Student: The target is UPF0235 protein FD136_1592 from Bacteroidota: MESFYSWDDDVLVLNILGTPGAKLNKIGKVKGNQLKVSVTAQPTDGKATDHMIAFLATQFKVAQKDIELVFGQFSIHKQLRIKNPSKLPAGITRK

The starting minibinder is: MDEFIRLLQQFLNAVQRRNFRRAKRLFSKLRKLNEEAKKEGGEEGMEVMAMFEEAKRYLEENQ

Computed backbone of the complex, before any changes:
Amino acid sequence: MESFYSWDDDVLVLNILGTPGAKLNKIGKVKGNQLKVSVTAQPTDGKATDHMIAFLATQFKVAQKDIELVFGQFSIHKQLRIKNPSKLPAGITRK
Amino acid sequence: MDEFIRLLQQFLNAVQRRNFRRAKRLFSKLRKLNEEAKKEGGEEGMEVMAMFEEAKRYLEENQ
Repeated sequence: MESFYSWDDDVLVLNILGTPGAKLNKIGKVKGNQLKVSVTAQPTDGKATDHMIAFLATQFKVAQKDIELVFGQFSIHKQLRIKNPSKLPAGITRK
Repeated sequence: MDEFIRLLQQFLNAVQRRNFRRAKRLFSKLRKLNEEAKKEGGEEGMEVMAMFEEAKRYLEENQ
């Protein structure tokens, strides 16, 4: 069974389906094995990924430097690694 | 598209764990799907091709 997240020790591996240009920043529903994440930054803005990382840092209560973009700088299909998050939204549970 | 994304995620995880034998097997599967996407074209095909190129660079940069 494929999940939208997994754990590598204390590092959360998170598979994301991004929605840029949305009306608000939001962690949405799971679709397949990806977590939908909306951001207000436009898709043509070279900073849309940075805006998403900043938003997720607030949601998982980590510093932005604790989030690594593994894949998808310019794709809506992204993988992130989040070091030792203090808060776990979206029904995520620790290993 | 769903199969490509699923295999891509497994590939990325394999590279991160430095399991390059598994990563290369998964990459070969991604390549086959990319060839099919080239033949089909369209917006979805272009998305697959772009993601495949990023995956290729990721493998090259992390070995």

All structures and binding effects here are model predictions, so experiments might show something different.

The first mutant changes binder I to S at position 5, R to Q at 6 and E to M at 54. I5 touches target Q34 and H77, R6 target E2, and E54 target F71 and G72. Is the prediction gain, loss or neutral?

Tutor: A large loss, with no reliable bound arrangement. Lost packing and hydrogen bonding may contribute, but no edit can be singled out.

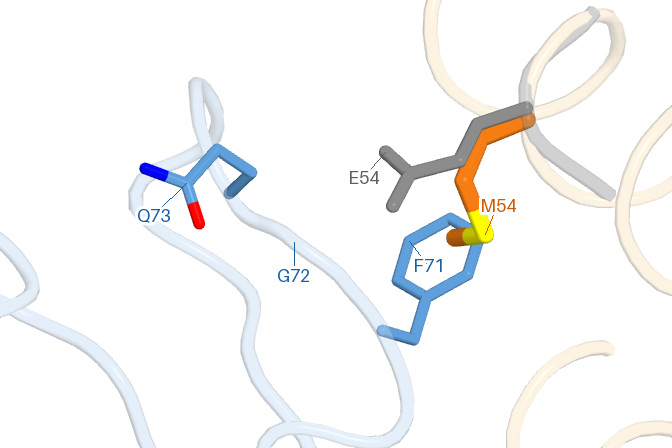
E to M at 54, overlaid on the earlier pose near target F71, G72 and Q73, with the old side chain gray, the new orange and target residues blue. These views use one predicted model apiece and draw its polar contacts as dashes; the discussion ignores those that don't recur across predictions.

Student: Next come N to Q at position 13 and N to D at 19. Binder N13 hydrogen-bonds to target Q79; N19, in a loop, has no lasting contact. What is the predicted consequence?

Tutor: Improvement, making this the current lead. The contacts don't explain it: neither new residue steadily touches the target, and binder Q10 and Q16 lose hydrogen bonds to target E2 and R81.

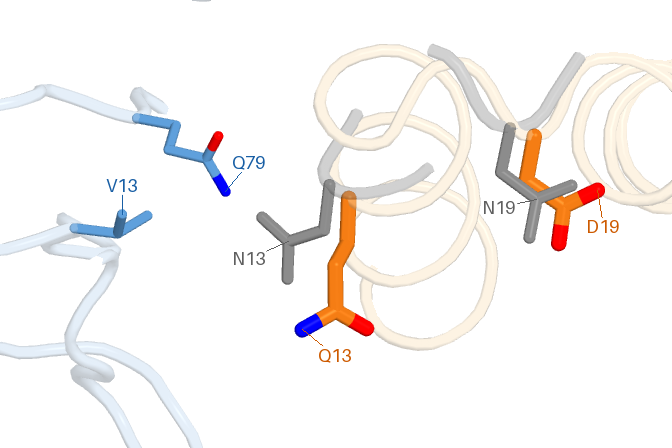
N to Q at 13 and N to D at 19, with target V13 and Q79.

Student: Binder Q9, in helix 1, rests against target N15 and hydrogen-bonds to N33. With Q to S at position 9, is modelled binding more or less avid?

Tutor: Less avid. Serine keeps the hydrogen bond but is probably too short to reach target N15.

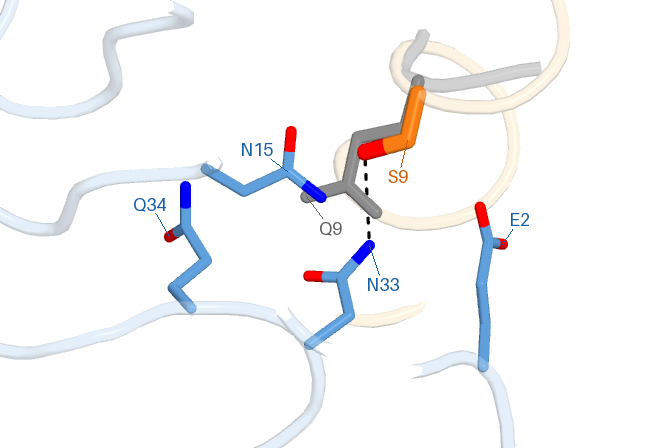
Q to S at 9, with target N15 and N33.

Student: Take R to K at position 6, L to M at 12 and E to D at 54. R6 grazes target E2 and N33, L12 touches target F71 and Q79, and E54 meets target F71 through Q73. Is predicted recognition compromised?

Tutor: Yes, severely. M12 keeps leucine's partners and D54 adds target F74 and S75, but binder I5, Q9 and M51 lose packing. The shorter aspartate may pull the interface out of register, though it isn't tested alone.

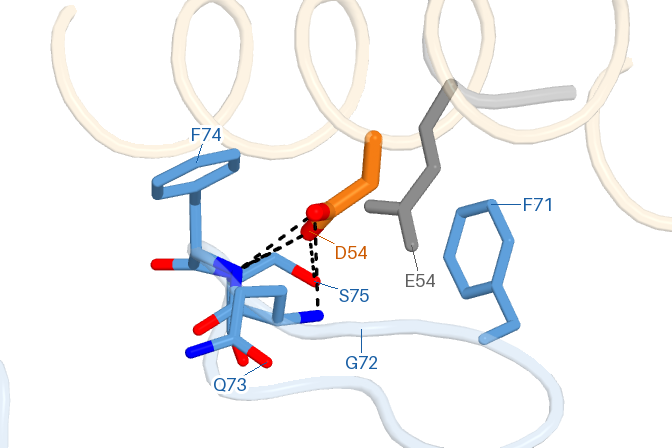
E to D at 54, with target F71 through S75.

Student: Binder E54, in helix 3, lies against target F71 and hydrogen-bonds to the G72 and Q73 backbone. Is E to L at position 54 a predicted gain, loss or neutral?

Tutor: A large loss. Leucine still touches F71, but the binder shifts, probably because a hydrocarbon side chain cannot supply those anchoring hydrogen bonds.

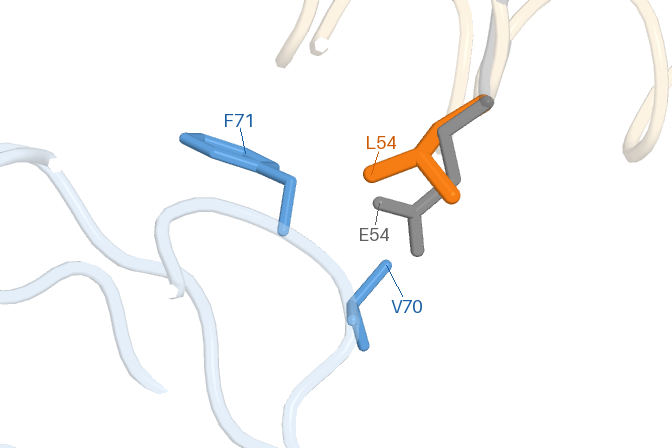
E to L at 54 near target V70 and F71, with the old binder overlaid on the new pose.

Student: Binder M1 brushes target H77, and L8 contacts target F71. What is the expected consequence of M to R at position 1 with L to H at 8?

Tutor: A steep decline, without a dependable pose. Polar histidine may suit F71's hydrophobic ring poorly, although the arginine could also contribute.

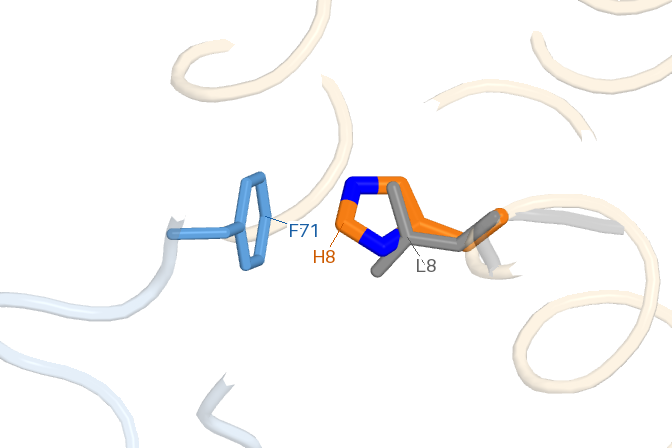
L to H at 8, overlaid on the earlier pose beside target F71.

Student: Binder Y58, in helix 3, leans on target V70. Should Y to A at position 58 make binding more or less avid?

Tutor: Less avid, the model predicts. Alanine loses that contact and others rearrange, suggesting that the large ring helps seat the binder.

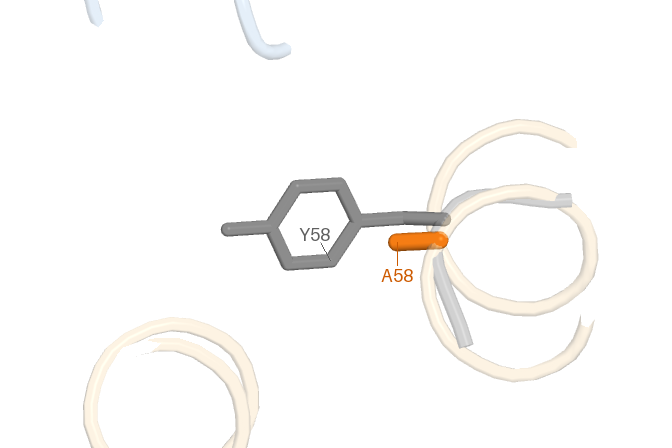
Y to A at 58, with the old binder overlaid on the new pose.

Student: Consider R to E at position 6, L to M at 8 and Q to L at 9. R6 skims target E2 and N33, L8 touches target F71, and Q9 target N15 and N33. Does predicted recognition suffer?

Tutor: Yes, greatly. M8 and L9 both touch target F71, but the hydrogen bond to N33 disappears, and binder I5 leaves target Q34. Position 9 may need a polar group, though the edits aren't separated.

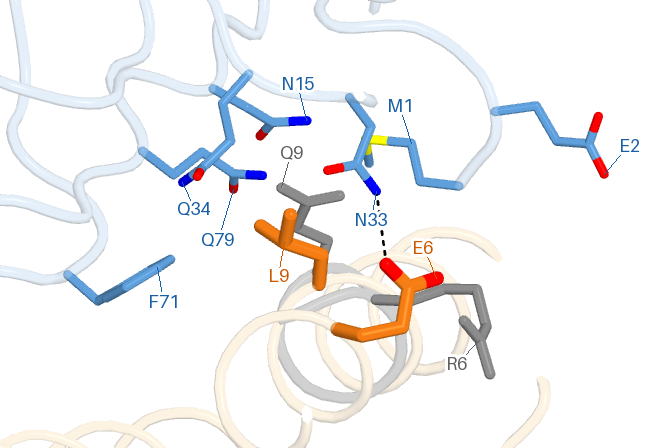
Q to L at 9 and R to E at 6, with target M1, N15, N33 and F71.

Student: Binder M51, in helix 3, contacts target F71 and H77. Label M to L at position 51 as gain, loss or neutral.

Tutor: A large predicted loss. Leucine touches target S75 instead. Methionine's longer, flexible chain probably fits where a branched one cannot.

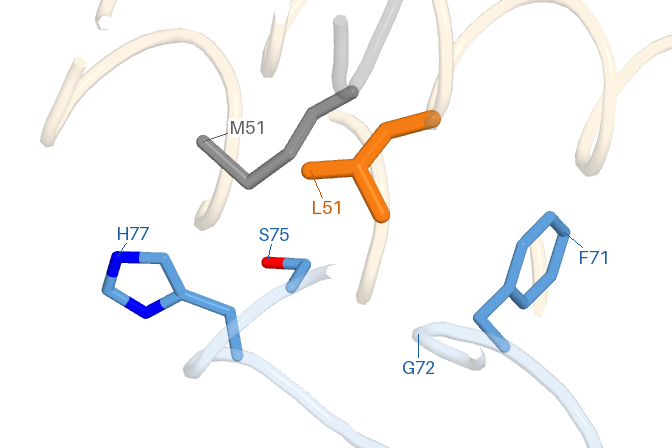
M to L at 51, with target F71, S75 and H77.

Student: Binder I5 sits against target Q34 and H77, while E47 just grazes H77. Briefly describe the computed effect of I to V at position 5 with E to H at 47.

Tutor: A sharp decline. V5 keeps only target H77, and H47 makes no stable contact. Valine's smaller size may matter, but neither edit is isolated.

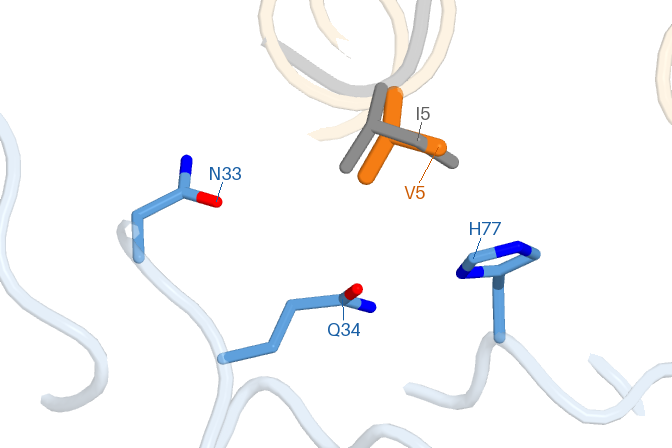
I to V at 5, with target N33, Q34 and H77.

Student: Q to Y at position 9 replaces the glutamine touching target N15 and N33. Is binding expected to be more or less avid?

Tutor: More avid, and this becomes the current lead. Tyrosine packs against target N15, Q34 and K78, hydrogen-bonding to Q34 and the K78 backbone. A broad ring with a polar tip appears to suit these strands.

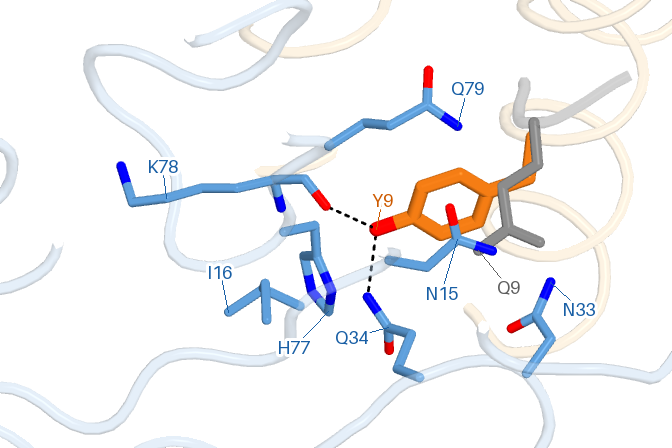
Q to Y at 9, with target N15, Q34 and K78.

Student: Binder D2, in helix 1, has no regular target partner. Does D to E at position 2 compromise recognition?

Tutor: No, predicted recognition is about the same, probably because glutamate keeps the charge and also finds no partner. The edit isn't kept.

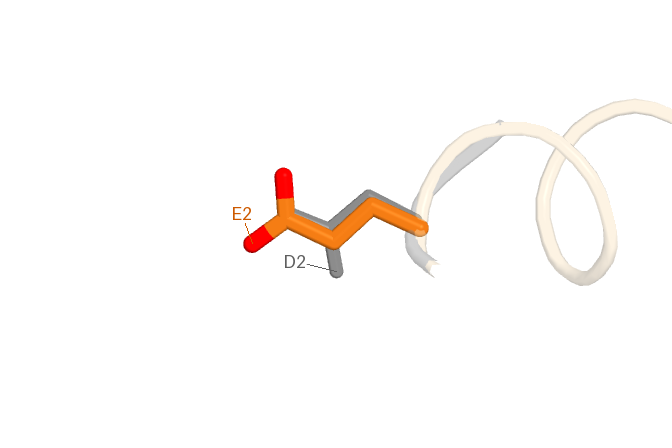
D to E at 2, with no target residue nearby.

Student: Binder E54 meets target F71 and G72, and Y58 meets target V70. Is E to L at position 54 with Y to L at 58 a gain, loss or neutral?

Tutor: A large predicted loss. L54 touches target V70 and F71 without the G72 backbone hydrogen bond, and L58 loses contact. Hydrophobic packing again seems a poor substitute for that bond.

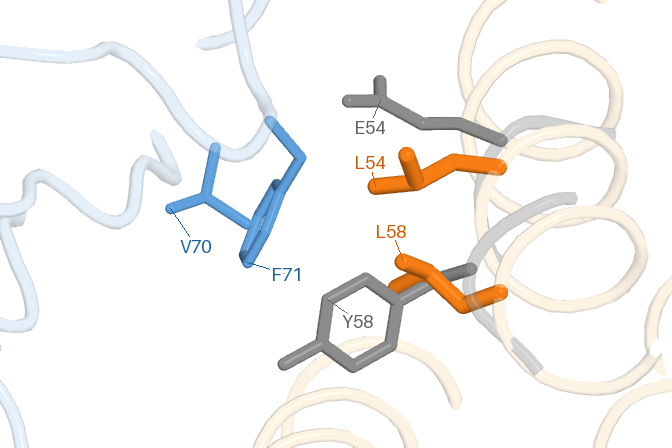
E to L at 54 and Y to L at 58 near target V70 and F71, with the old binder overlaid on the new pose.

Student: Now take Q to N at position 13, plus K to H at 24 and F to L at 27 in helix 2. None of the old residues steadily contacts the target. What is predicted?

Tutor: Improvement, so all three enter the current lead. N13 regains its hydrogen bond to target Q79, binder Y9 also touches Q79, and binder Q16 bonds to target R81 again. That network may explain it, though H24 and L27, still off the interface, could act indirectly.

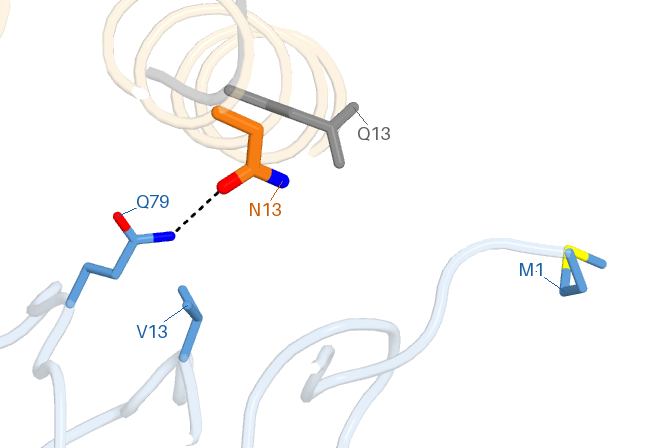
Q to N at 13, with target M1, V13 and Q79.

Student: Binder I5 touches target H77, and Y9 engages target N15, I16, Q34, K78 and Q79. With I to H at position 5 and Y to Q at 9, is modelled binding more or less avid?

Tutor: Far less avid, and no trustworthy pose emerges. Removing the tyrosine reverses an earlier gain, and histidine may further weaken packing.

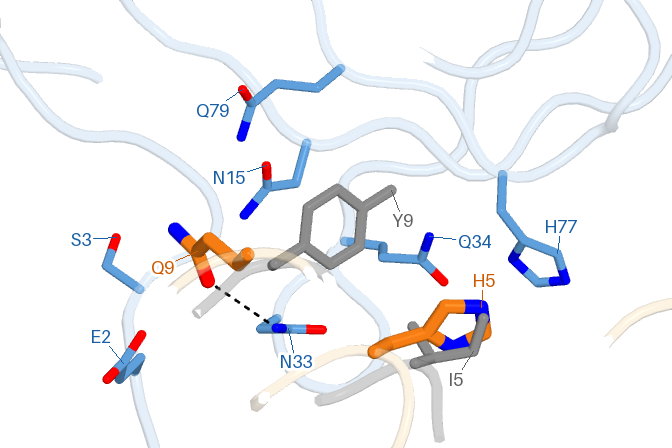
Y to Q at 9 and I to H at 5, overlaid on the earlier pose near target N15, Q34 and H77.

Student: Consider Q to H at position 10, L to V at 12 and A to S at 55. Q10 hydrogen-bonds to target E2, L12 touches target F71 and Q79, and A55 brushes F71. Is predicted recognition compromised?

Tutor: Yes, severely. H10 keeps the hydrogen bond, but V12 loses target Q79, binder Q16 loses its bonds to target Q79 and R81, and binder M51 leaves F71. Shortening residue 12 may unsettle its neighbours.

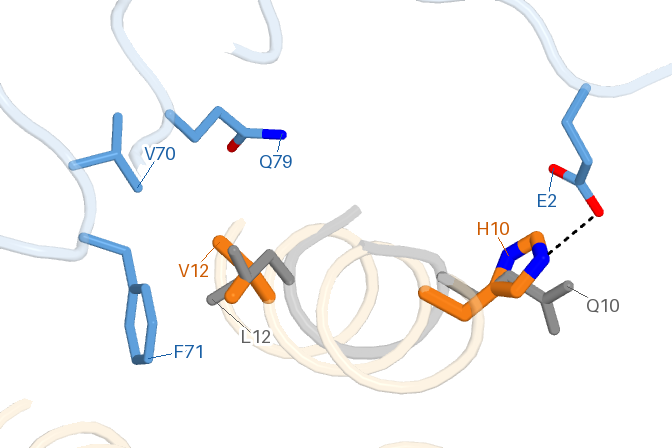
L to V at 12 and Q to H at 10, with target E2, F71 and Q79.

Student: And L to V at position 12 alone, beside target F71 and Q79: gain, loss or neutral?

Tutor: A large predicted loss, so this edit is damaging by itself. Valine keeps only F71, while binder Q16 and M51 lose target Q79 and F71 respectively. Leucine's reach probably supports both helices.

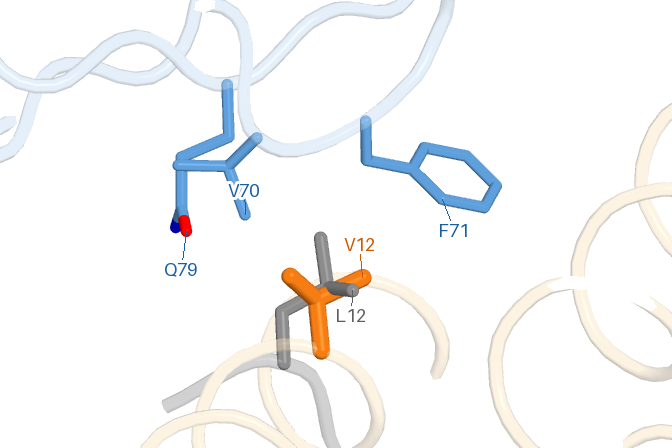
L to V at 12, with target V70, F71 and Q79.

Student: Which design is best overall?

Tutor: The current lead, predicted to bind far better than the start. It carries Q to Y at position 9, N to D at 19, K to H at 24 and F to L at 27, with N13 restored: MDEFIRLLYQFLNAVQRRDFRRAHRLLSKLRKLNEEAKKEGGEEGMEVMAMFEEAKRYLEENQ

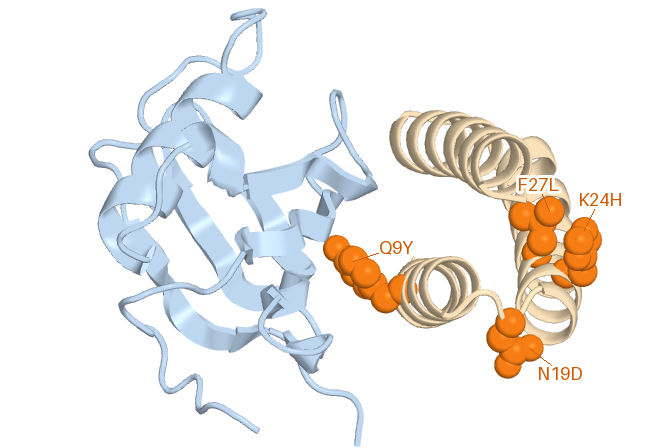
The final complex, with the target pale blue, the binder pale orange and side chains differing from the start as orange spheres.

Student: What does this target want from a binder?

Tutor: The predictions favor hydrophobic side chains around target F71 and H77, supplied by binder I5, L8, L12 and M51, with binder Y58 against target V70. They favor tyrosine at position 9 for both packing and hydrogen bonding, and glutamate at 54 to reach the target's G72 backbone. Binder Q10, N13 and Q16 add polar links to target E2, Q79 and R81, though their individual value is uncertain.

They disfavor shrinking positions 9, 12 or 58, and placing leucine at 51 or 54. Polar residues at 5 and 8 also look unfavorable, although that evidence comes only from combined edits.